The target was mannose-6-phosphate isomerase, of the cupin superfamily.

Target sequence: MDTHPAKPAAPVNLTAALASFEEVYSPRIVARMNDYDVRIAHTEGEHVWHVHEDTDEFFLVLDGRFDIALRDGEGKESTVVLHKGDVFVVPRGTEHKPSSPGGSILMFEPSGTASTGDRYEGELPDHVDSTTGHELA

Starting binder sequence: SLTLPEYYDKALYYAYLFRRERLRAKDKNSPRYRFYEEAGKAARESMKEYVQFRGSEGFSEADFARRLRALVEEIERRAAQ

Predicted complex (target, then binder):
């Protein structure tokens, strides 16, 4: 059986990729590195309270504004406000709820991670896609 | 080839902003709604082509840039009416 070095994937321009779909809170996988996905999403409106028990979640704001409501171990809420160029990590086990007046984000997380976490509160809004990531094209 | 980042930003603007305008429309049969729908779809399809074919044999970034500029300029011309 022939084996050859893997050819690198073509570069992905994130602005072009974001322009290729319109669904909000519906992450697309733009690259895979080791056992992780690099994902992008449009953000607008409220997500749901959710948690990833065993994985941290990395956010980079690509455009606009992205707010993350957090709950501490006592249930006390606070909000982190992120602007374009900010990075932030929600630690594993921390309940959080994203929201945005409009924008886009990049996430970096293990392949197979559900966008609504290991558990989430309430009914999913129509604009929130519960997914383990969509292929970009 | 022209400065593609400028046209990427315009394409994103039309694809995503027009989504917002479509969601706010009260009359989905209006010429304005149809324009937003057409322009957004065209911008998205152009960007899907780029994402899918960039780096492949036969794909010319210079040719794509010319076609994207023409698309954006046509959208802007129609929007000014």
């Amino acid at each position: 059986m022939d084996t050859h070095p893997a050819k690198p994937a073509a570069p992905v321009n994130l602005t072009a990729a974001l322009a290729s779909f319109e669904e909000v809170y519906s992450p697309r996988i733009v690259a895979r590195m080791n056992d992780y996905d690099v994902r992008i999403a449009h953000t607008e409106g409220e997500h749901v309270w959710h948690v990833h028990e065993d994985t941290d979640e990395f956010f980079l704001v690509l455009d606009g504004r992205f707010d993350i409501a957090l709950r501490d171990g006592e249930g006390k809420e606070s909000t982190v406000v992120l602007h374009k160029g900010d990075v932030f990590v929600v630690p594993r086990g921390t309940e959080h709820k994203p929201s945005s007046p409009g924008g886009s984000i990049l996430m970096f997380e293990p392949s197979g991670t559900a966008s609504t976490g290991d558990r989430y509160e309430g009914e999913l809004p129509d604009h929130v896609d519960s997914t383990t990531g969509h292929e970009l094209a | 080839s022209l400065t593609l980042p400028e046209y990427y930003d315009k394409a994103l603007y039309y694809a995503y902003l027009f989504r917002r305008e479509r969601l706010r429309a009260k009359d989905k049969n209006s010429p304005r709604y149809r324009f937003y729908e057409e322009a957004g779809k065209a911008a998205r399809e152009s960007m899907k082509e780029y994402v899918q074919f960039r780096g492949s044999e036969g794909f010319s970034e210079a040719d794509f840039a010319r076609r994207l500029r023409a698309l954006v300029e046509e959208i802007e011309r129609r929007a000014a009416q």

All structures and outcomes here are computed predictions, untested by experiment.

## Step 1: R22N

For the binder in complex with the target, R22N was predicted to reduce affinity greatly. Binder R22, on helix 1, had formed a salt bridge with target E22, and the variant could not be placed reliably. A short, neutral asparagine probably lacked both the reach and the charge to pair with that carboxylate.

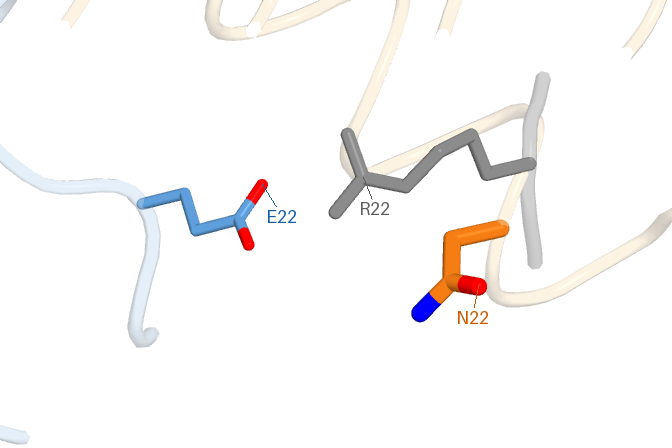
R22N overlaid on the earlier design's pose, with the old side chain gray, the new one orange and target E22 blue. These views use one predicted model apiece and draw its polar contacts as dashes; the discussion ignores those that don't recur across predictions.

## Step 2: D9R

In silico, D9R lowered affinity for the target. Binder D9, on helix 1, had only grazed target T15. The arginine variant's pose was uncertain, leaving it unclear whether the added bulk or the reversed charge was responsible.

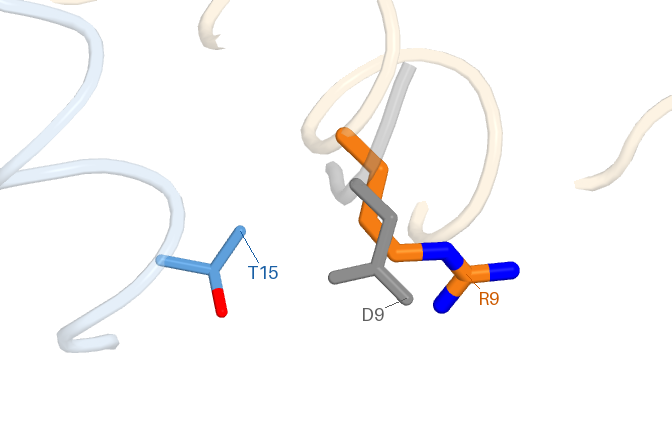
D9R beside target T15.

## Step 3: R54E

The predicted effect of R54E was to weaken the interaction. Binder R54, in a loop, had rested against target P11, and no dependable complex emerged with glutamate. The shorter, acidic side chain may have covered the proline ring less well.

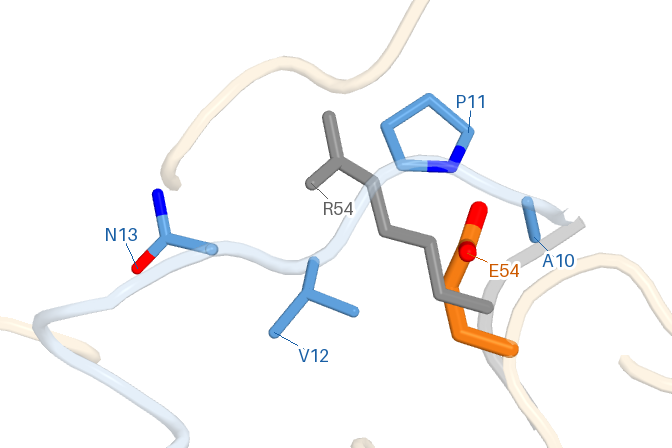
R54E with target A10, P11, V12 and N13.

## Step 4: R19T

With R19T, predicted affinity was compromised. From helix 1, binder R19 had lain against target E22, hydrogen-bonded to its backbone and formed a salt bridge with target E44. The variant's placement was unresolved, but threonine seemed too short to span these residues and offered no positive charge.

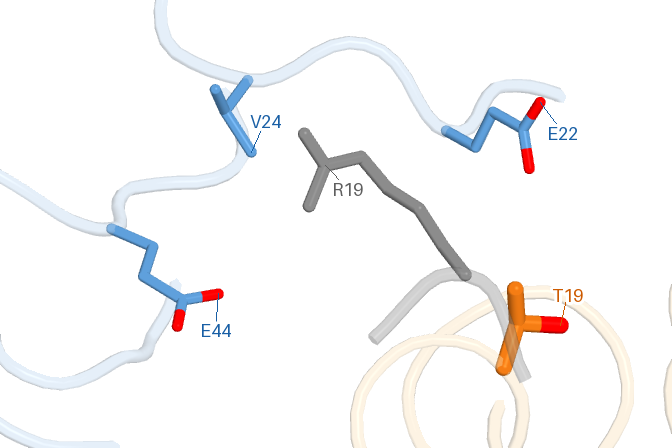
R19T with target E22, V24 and E44.

## Step 5: R19Y

R19Y appeared to hurt modelled binding severely. It too gave no trustworthy pose. Tyrosine could not reproduce the salt bridge from binder R19 to target E44, which suggested that size was no substitute for the guanidinium group. The starting sequence remained the working design.

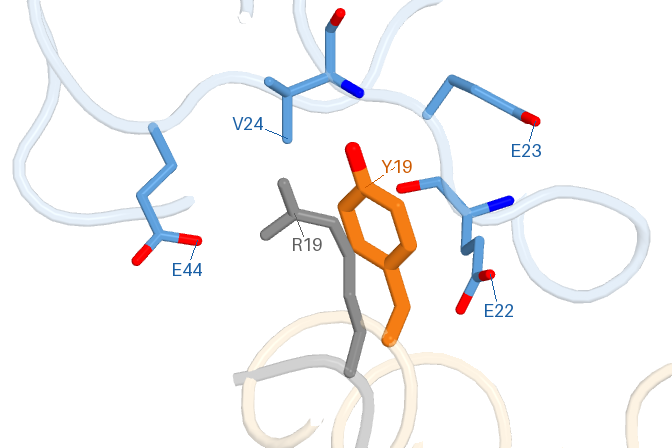
R19Y overlaid on the earlier design's pose, with target E22, E23, V24 and E44.

## Step 6: D9E

In the modelled complex, D9E was an affinity-enhancing change. Where the binder's aspartate had scarcely reached target T15, glutamate settled against it and made a hydrogen bond. The extra methylene probably brought the carboxylate within range, supplying an acceptor that the arginine side chain of step 2 lacked. D9E entered the working design.

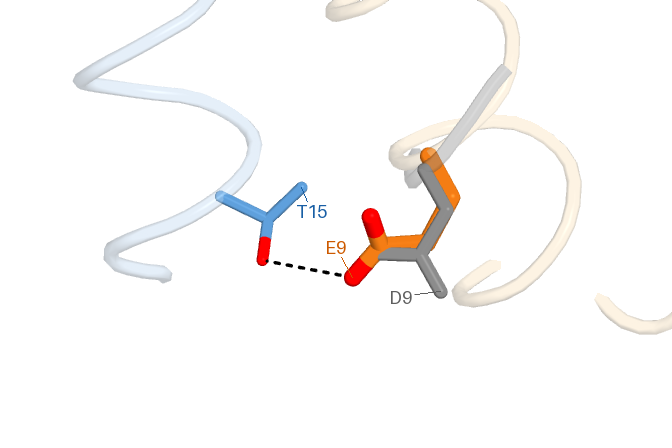
D9E beside target T15.

## Step 7: M47G

Computationally, M47G lowered affinity sharply. Binder M47, on helix 2, had covered A16, A19 and S20 on the target helix, and the glycine variant found no well-defined pose. Removing the side chain probably uncovered these small residues, and glycine may also have loosened the binder's helix. Methionine was retained.

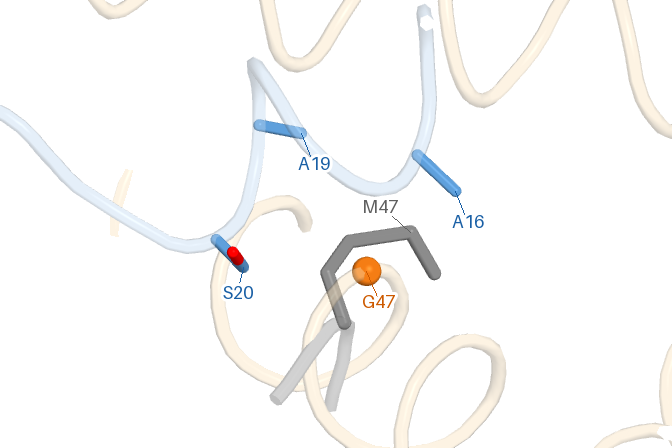
M47G opposite target A16, A19 and S20.

## Step 8: A15V

A15V was predicted to strengthen the interaction with the target. On binder helix 1, valine contacted target A19 just as alanine had, while binder R44 ceased to lie against target E22. The branched side chain may have filled the space more snugly, although the contacts alone did not explain the gain. The working design now carried D9E/A15V.

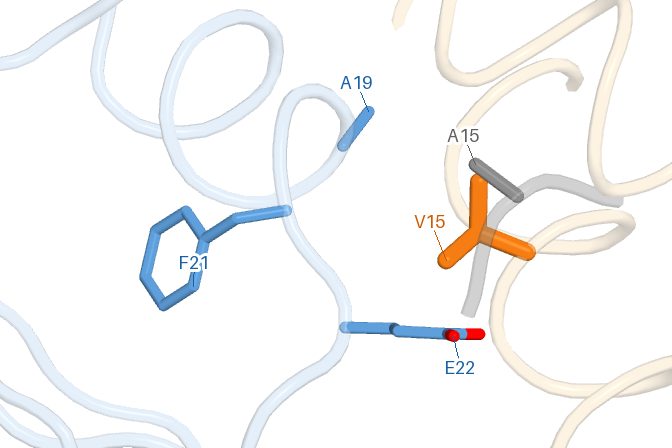
A15V with target A19, F21 and E22.

## Step 9: M47G

On the D9E/A15V background, M47G left predicted affinity badly compromised. Glycine lost the methionine's contact with target A19 and only skimmed A16 and S20. Binder E9 also lost its packing against target T15, as did binder V51 against target A16, suggesting that the gap disturbed both binder helices. The edit was dropped.

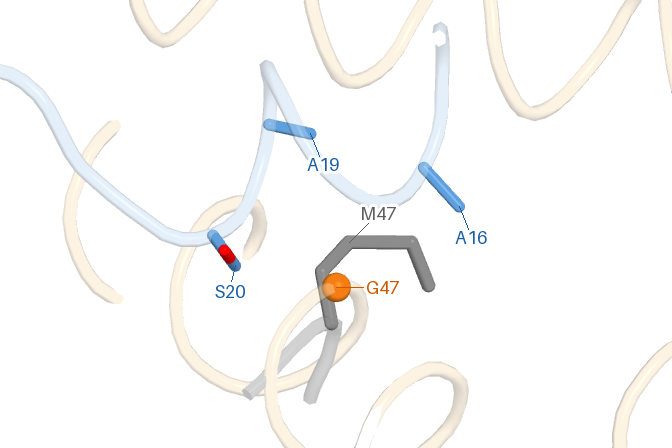
M47G with target A16, A19 and S20.

## Step 10: L12F

L12F seemed to do great harm to computed binding. On binder helix 1, phenylalanine met the same target residues as leucine, T15, L18 and A19, but binder Y16 lost contact with target H42. The rigid ring was perhaps too large for this site and shifted its neighbours. Leucine stayed.

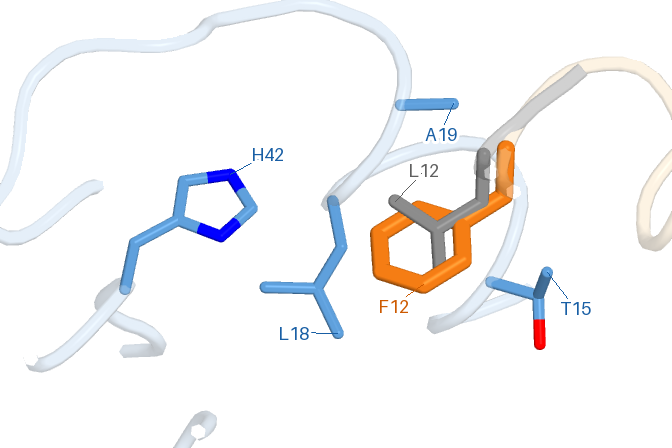
L12F among target T15, L18, A19 and H42.

## Step 11: A43L

For the bound complex, A43L was predicted to enhance affinity. Binder A43, on helix 2, had made no consistent target contact, and leucine merely brushed target A19. Elsewhere, binder R19 recovered its backbone hydrogen bond and packing with target E22, and binder R44 again lay against that glutamate, while binder V15 lost its contact with target A19. Leucine may have acted indirectly, adjusting the binder's helices so that the arginines sat better. The working design became D9E/A15V/A43L.

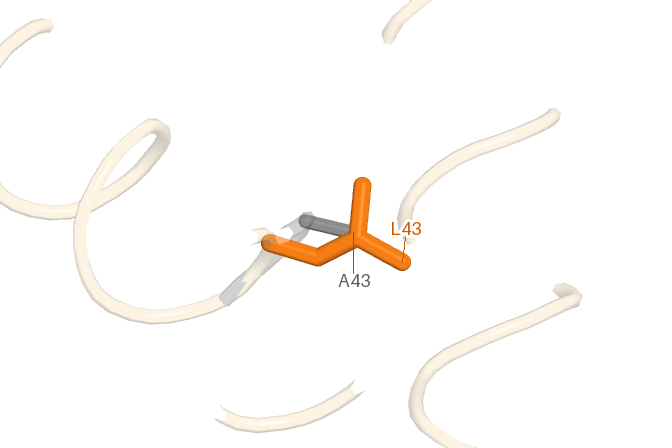
A43L, with no target residue near enough to be drawn.

## Step 12: R20V

In silico, R20V left affinity about the same. Neither arginine nor valine at this helix 1 position engaged the target steadily, which probably explained the tolerance right next to the sensitive binder R19. The edit was not carried forward.

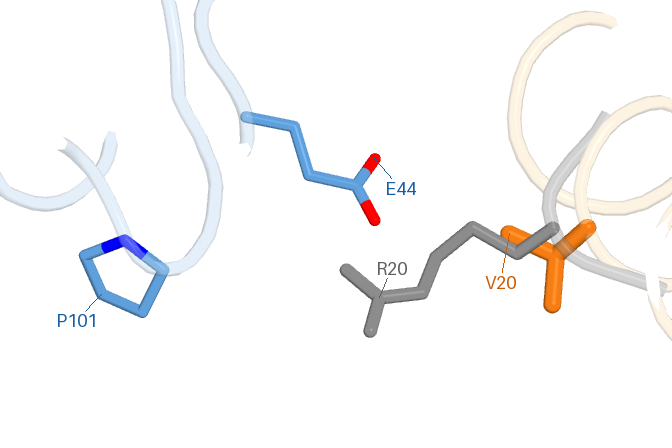
R20V with target E44 and P101.

## Step 13: R19M

The computed effect of R19M was a much weaker interaction. Methionine still leaned on target E22, but made neither the hydrogen bond to its backbone nor the salt bridge to target E44. Together with the threonine and tyrosine variants, this implied that the site depended on arginine's charged, hydrogen-bonding tip. The binder kept R19.

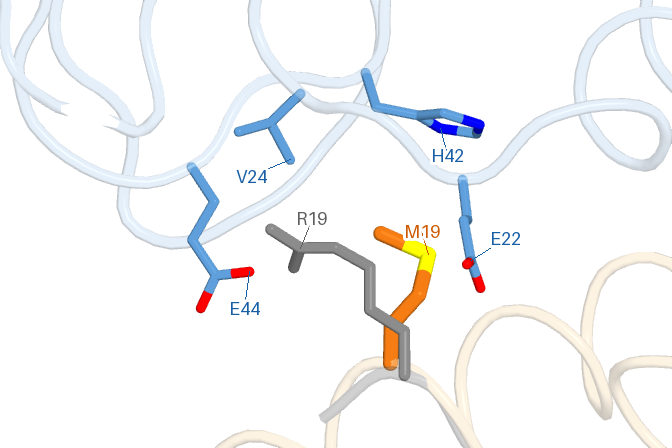
R19M with target E22, V24, H42 and E44.

## Step 14: M47G

On the D9E/A15V/A43L background, M47G compromised predicted affinity. Glycine again made only glancing contact with target A16 and S20, and binder Y8 lost its packing against target N13. The penalty was smaller than before, possibly because nearby binder L43 supplied some of the missing bulk, but methionine remained preferable.

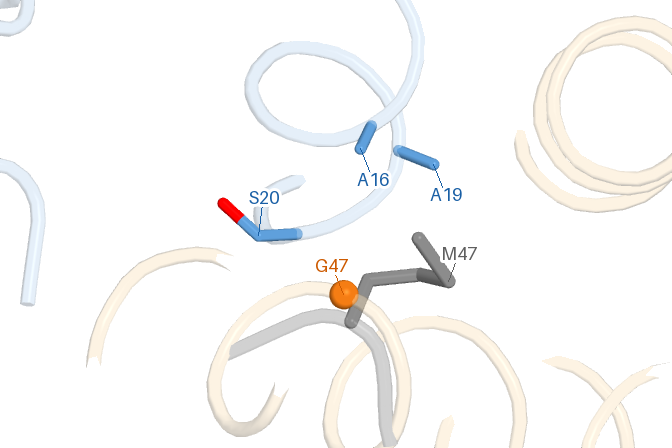
M47G facing target A16, A19 and S20.

## Step 15: R44H

R44H appeared to hurt modelled binding. On binder helix 2, histidine preserved the contacts with target S20, F21 and E22 and added a hydrogen bond to the backbone of target A19. However, target E22 lost both its salt bridge to this position and its backbone hydrogen bond from binder R19. Those losses apparently outweighed what the shorter, mostly neutral histidine added, and the edit was set aside.

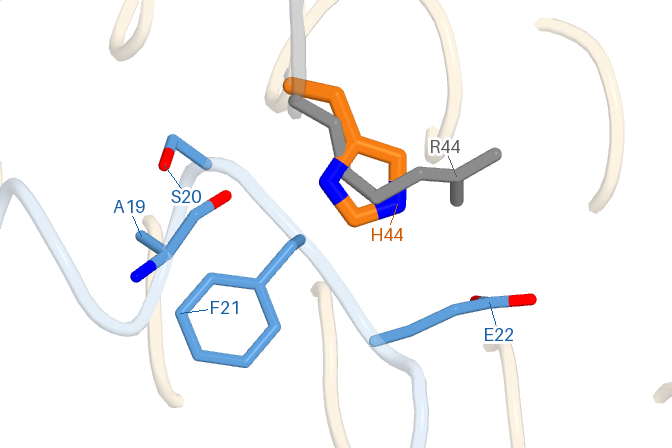
R44H with target A19, S20, F21 and E22.

## Step 16: K48Q

In the predicted complex, K48Q was essentially affinity-neutral. Binder K48, on helix 2, had rested on target S20; glutamine did the same and also hydrogen-bonded to its backbone. That bond may simply have replaced one to water, for little net benefit. The working design kept lysine.

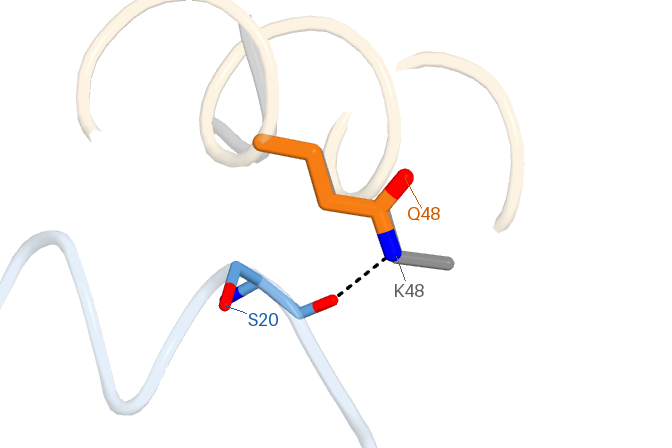
K48Q beside target S20.

## The final design and the target's preferences

The best design in the series was D9E/A15V/A43L, with a confidently modelled interface and predicted binding far better than that of the starting sequence.

Final binder sequence: SLTLPEYYEKALYYVYLFRRERLRAKDKNSPRYRFYEEAGKALRESMKEYVQFRGSEGFSEADFARRLRALVEEIERRAAQ

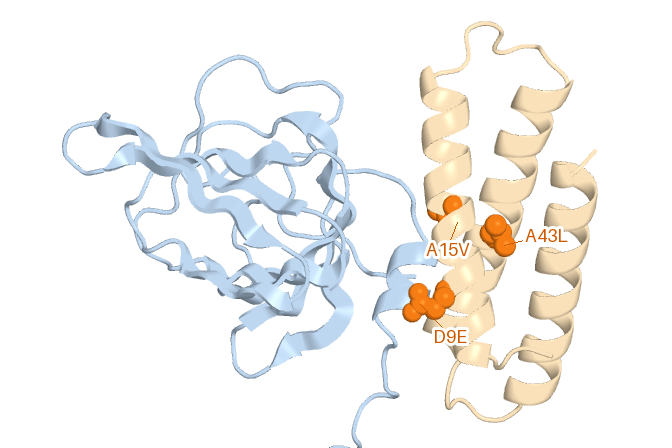
The whole final complex, with the target pale blue, the binder pale orange and the D9E/A15V/A43L side chains as orange spheres.

Against the target helix from T15 to S20, the predictions favored closely fitted nonpolar side chains: leucine at binder position 12, methionine at 47, valine at 15 and a supporting leucine at 43. At position 9 they favored glutamate, long enough to hydrogen-bond to target T15. Binder Y8, Y50 and V51 also lay against this helix, and binder Q52 against target A137, although none of these was varied.

Beside the helix, the predictions favored arginines at binder positions 19, 22 and 44, the first bridging target E44 and the E22 backbone, the others pairing with the E22 carboxylate. Arginine was also preferred at binder position 54, where it finally both touched target P11 and hydrogen-bonded to its backbone.

The edits to avoid, by these predictions, were replacing those arginines, stripping binder position 47 to glycine, enlarging 12 to phenylalanine and placing arginine at 9. Binder positions 20 and 48 tolerated the edits tried. An added hydrogen bond did not by itself ensure better predicted binding, especially when it came at the cost of a salt bridge.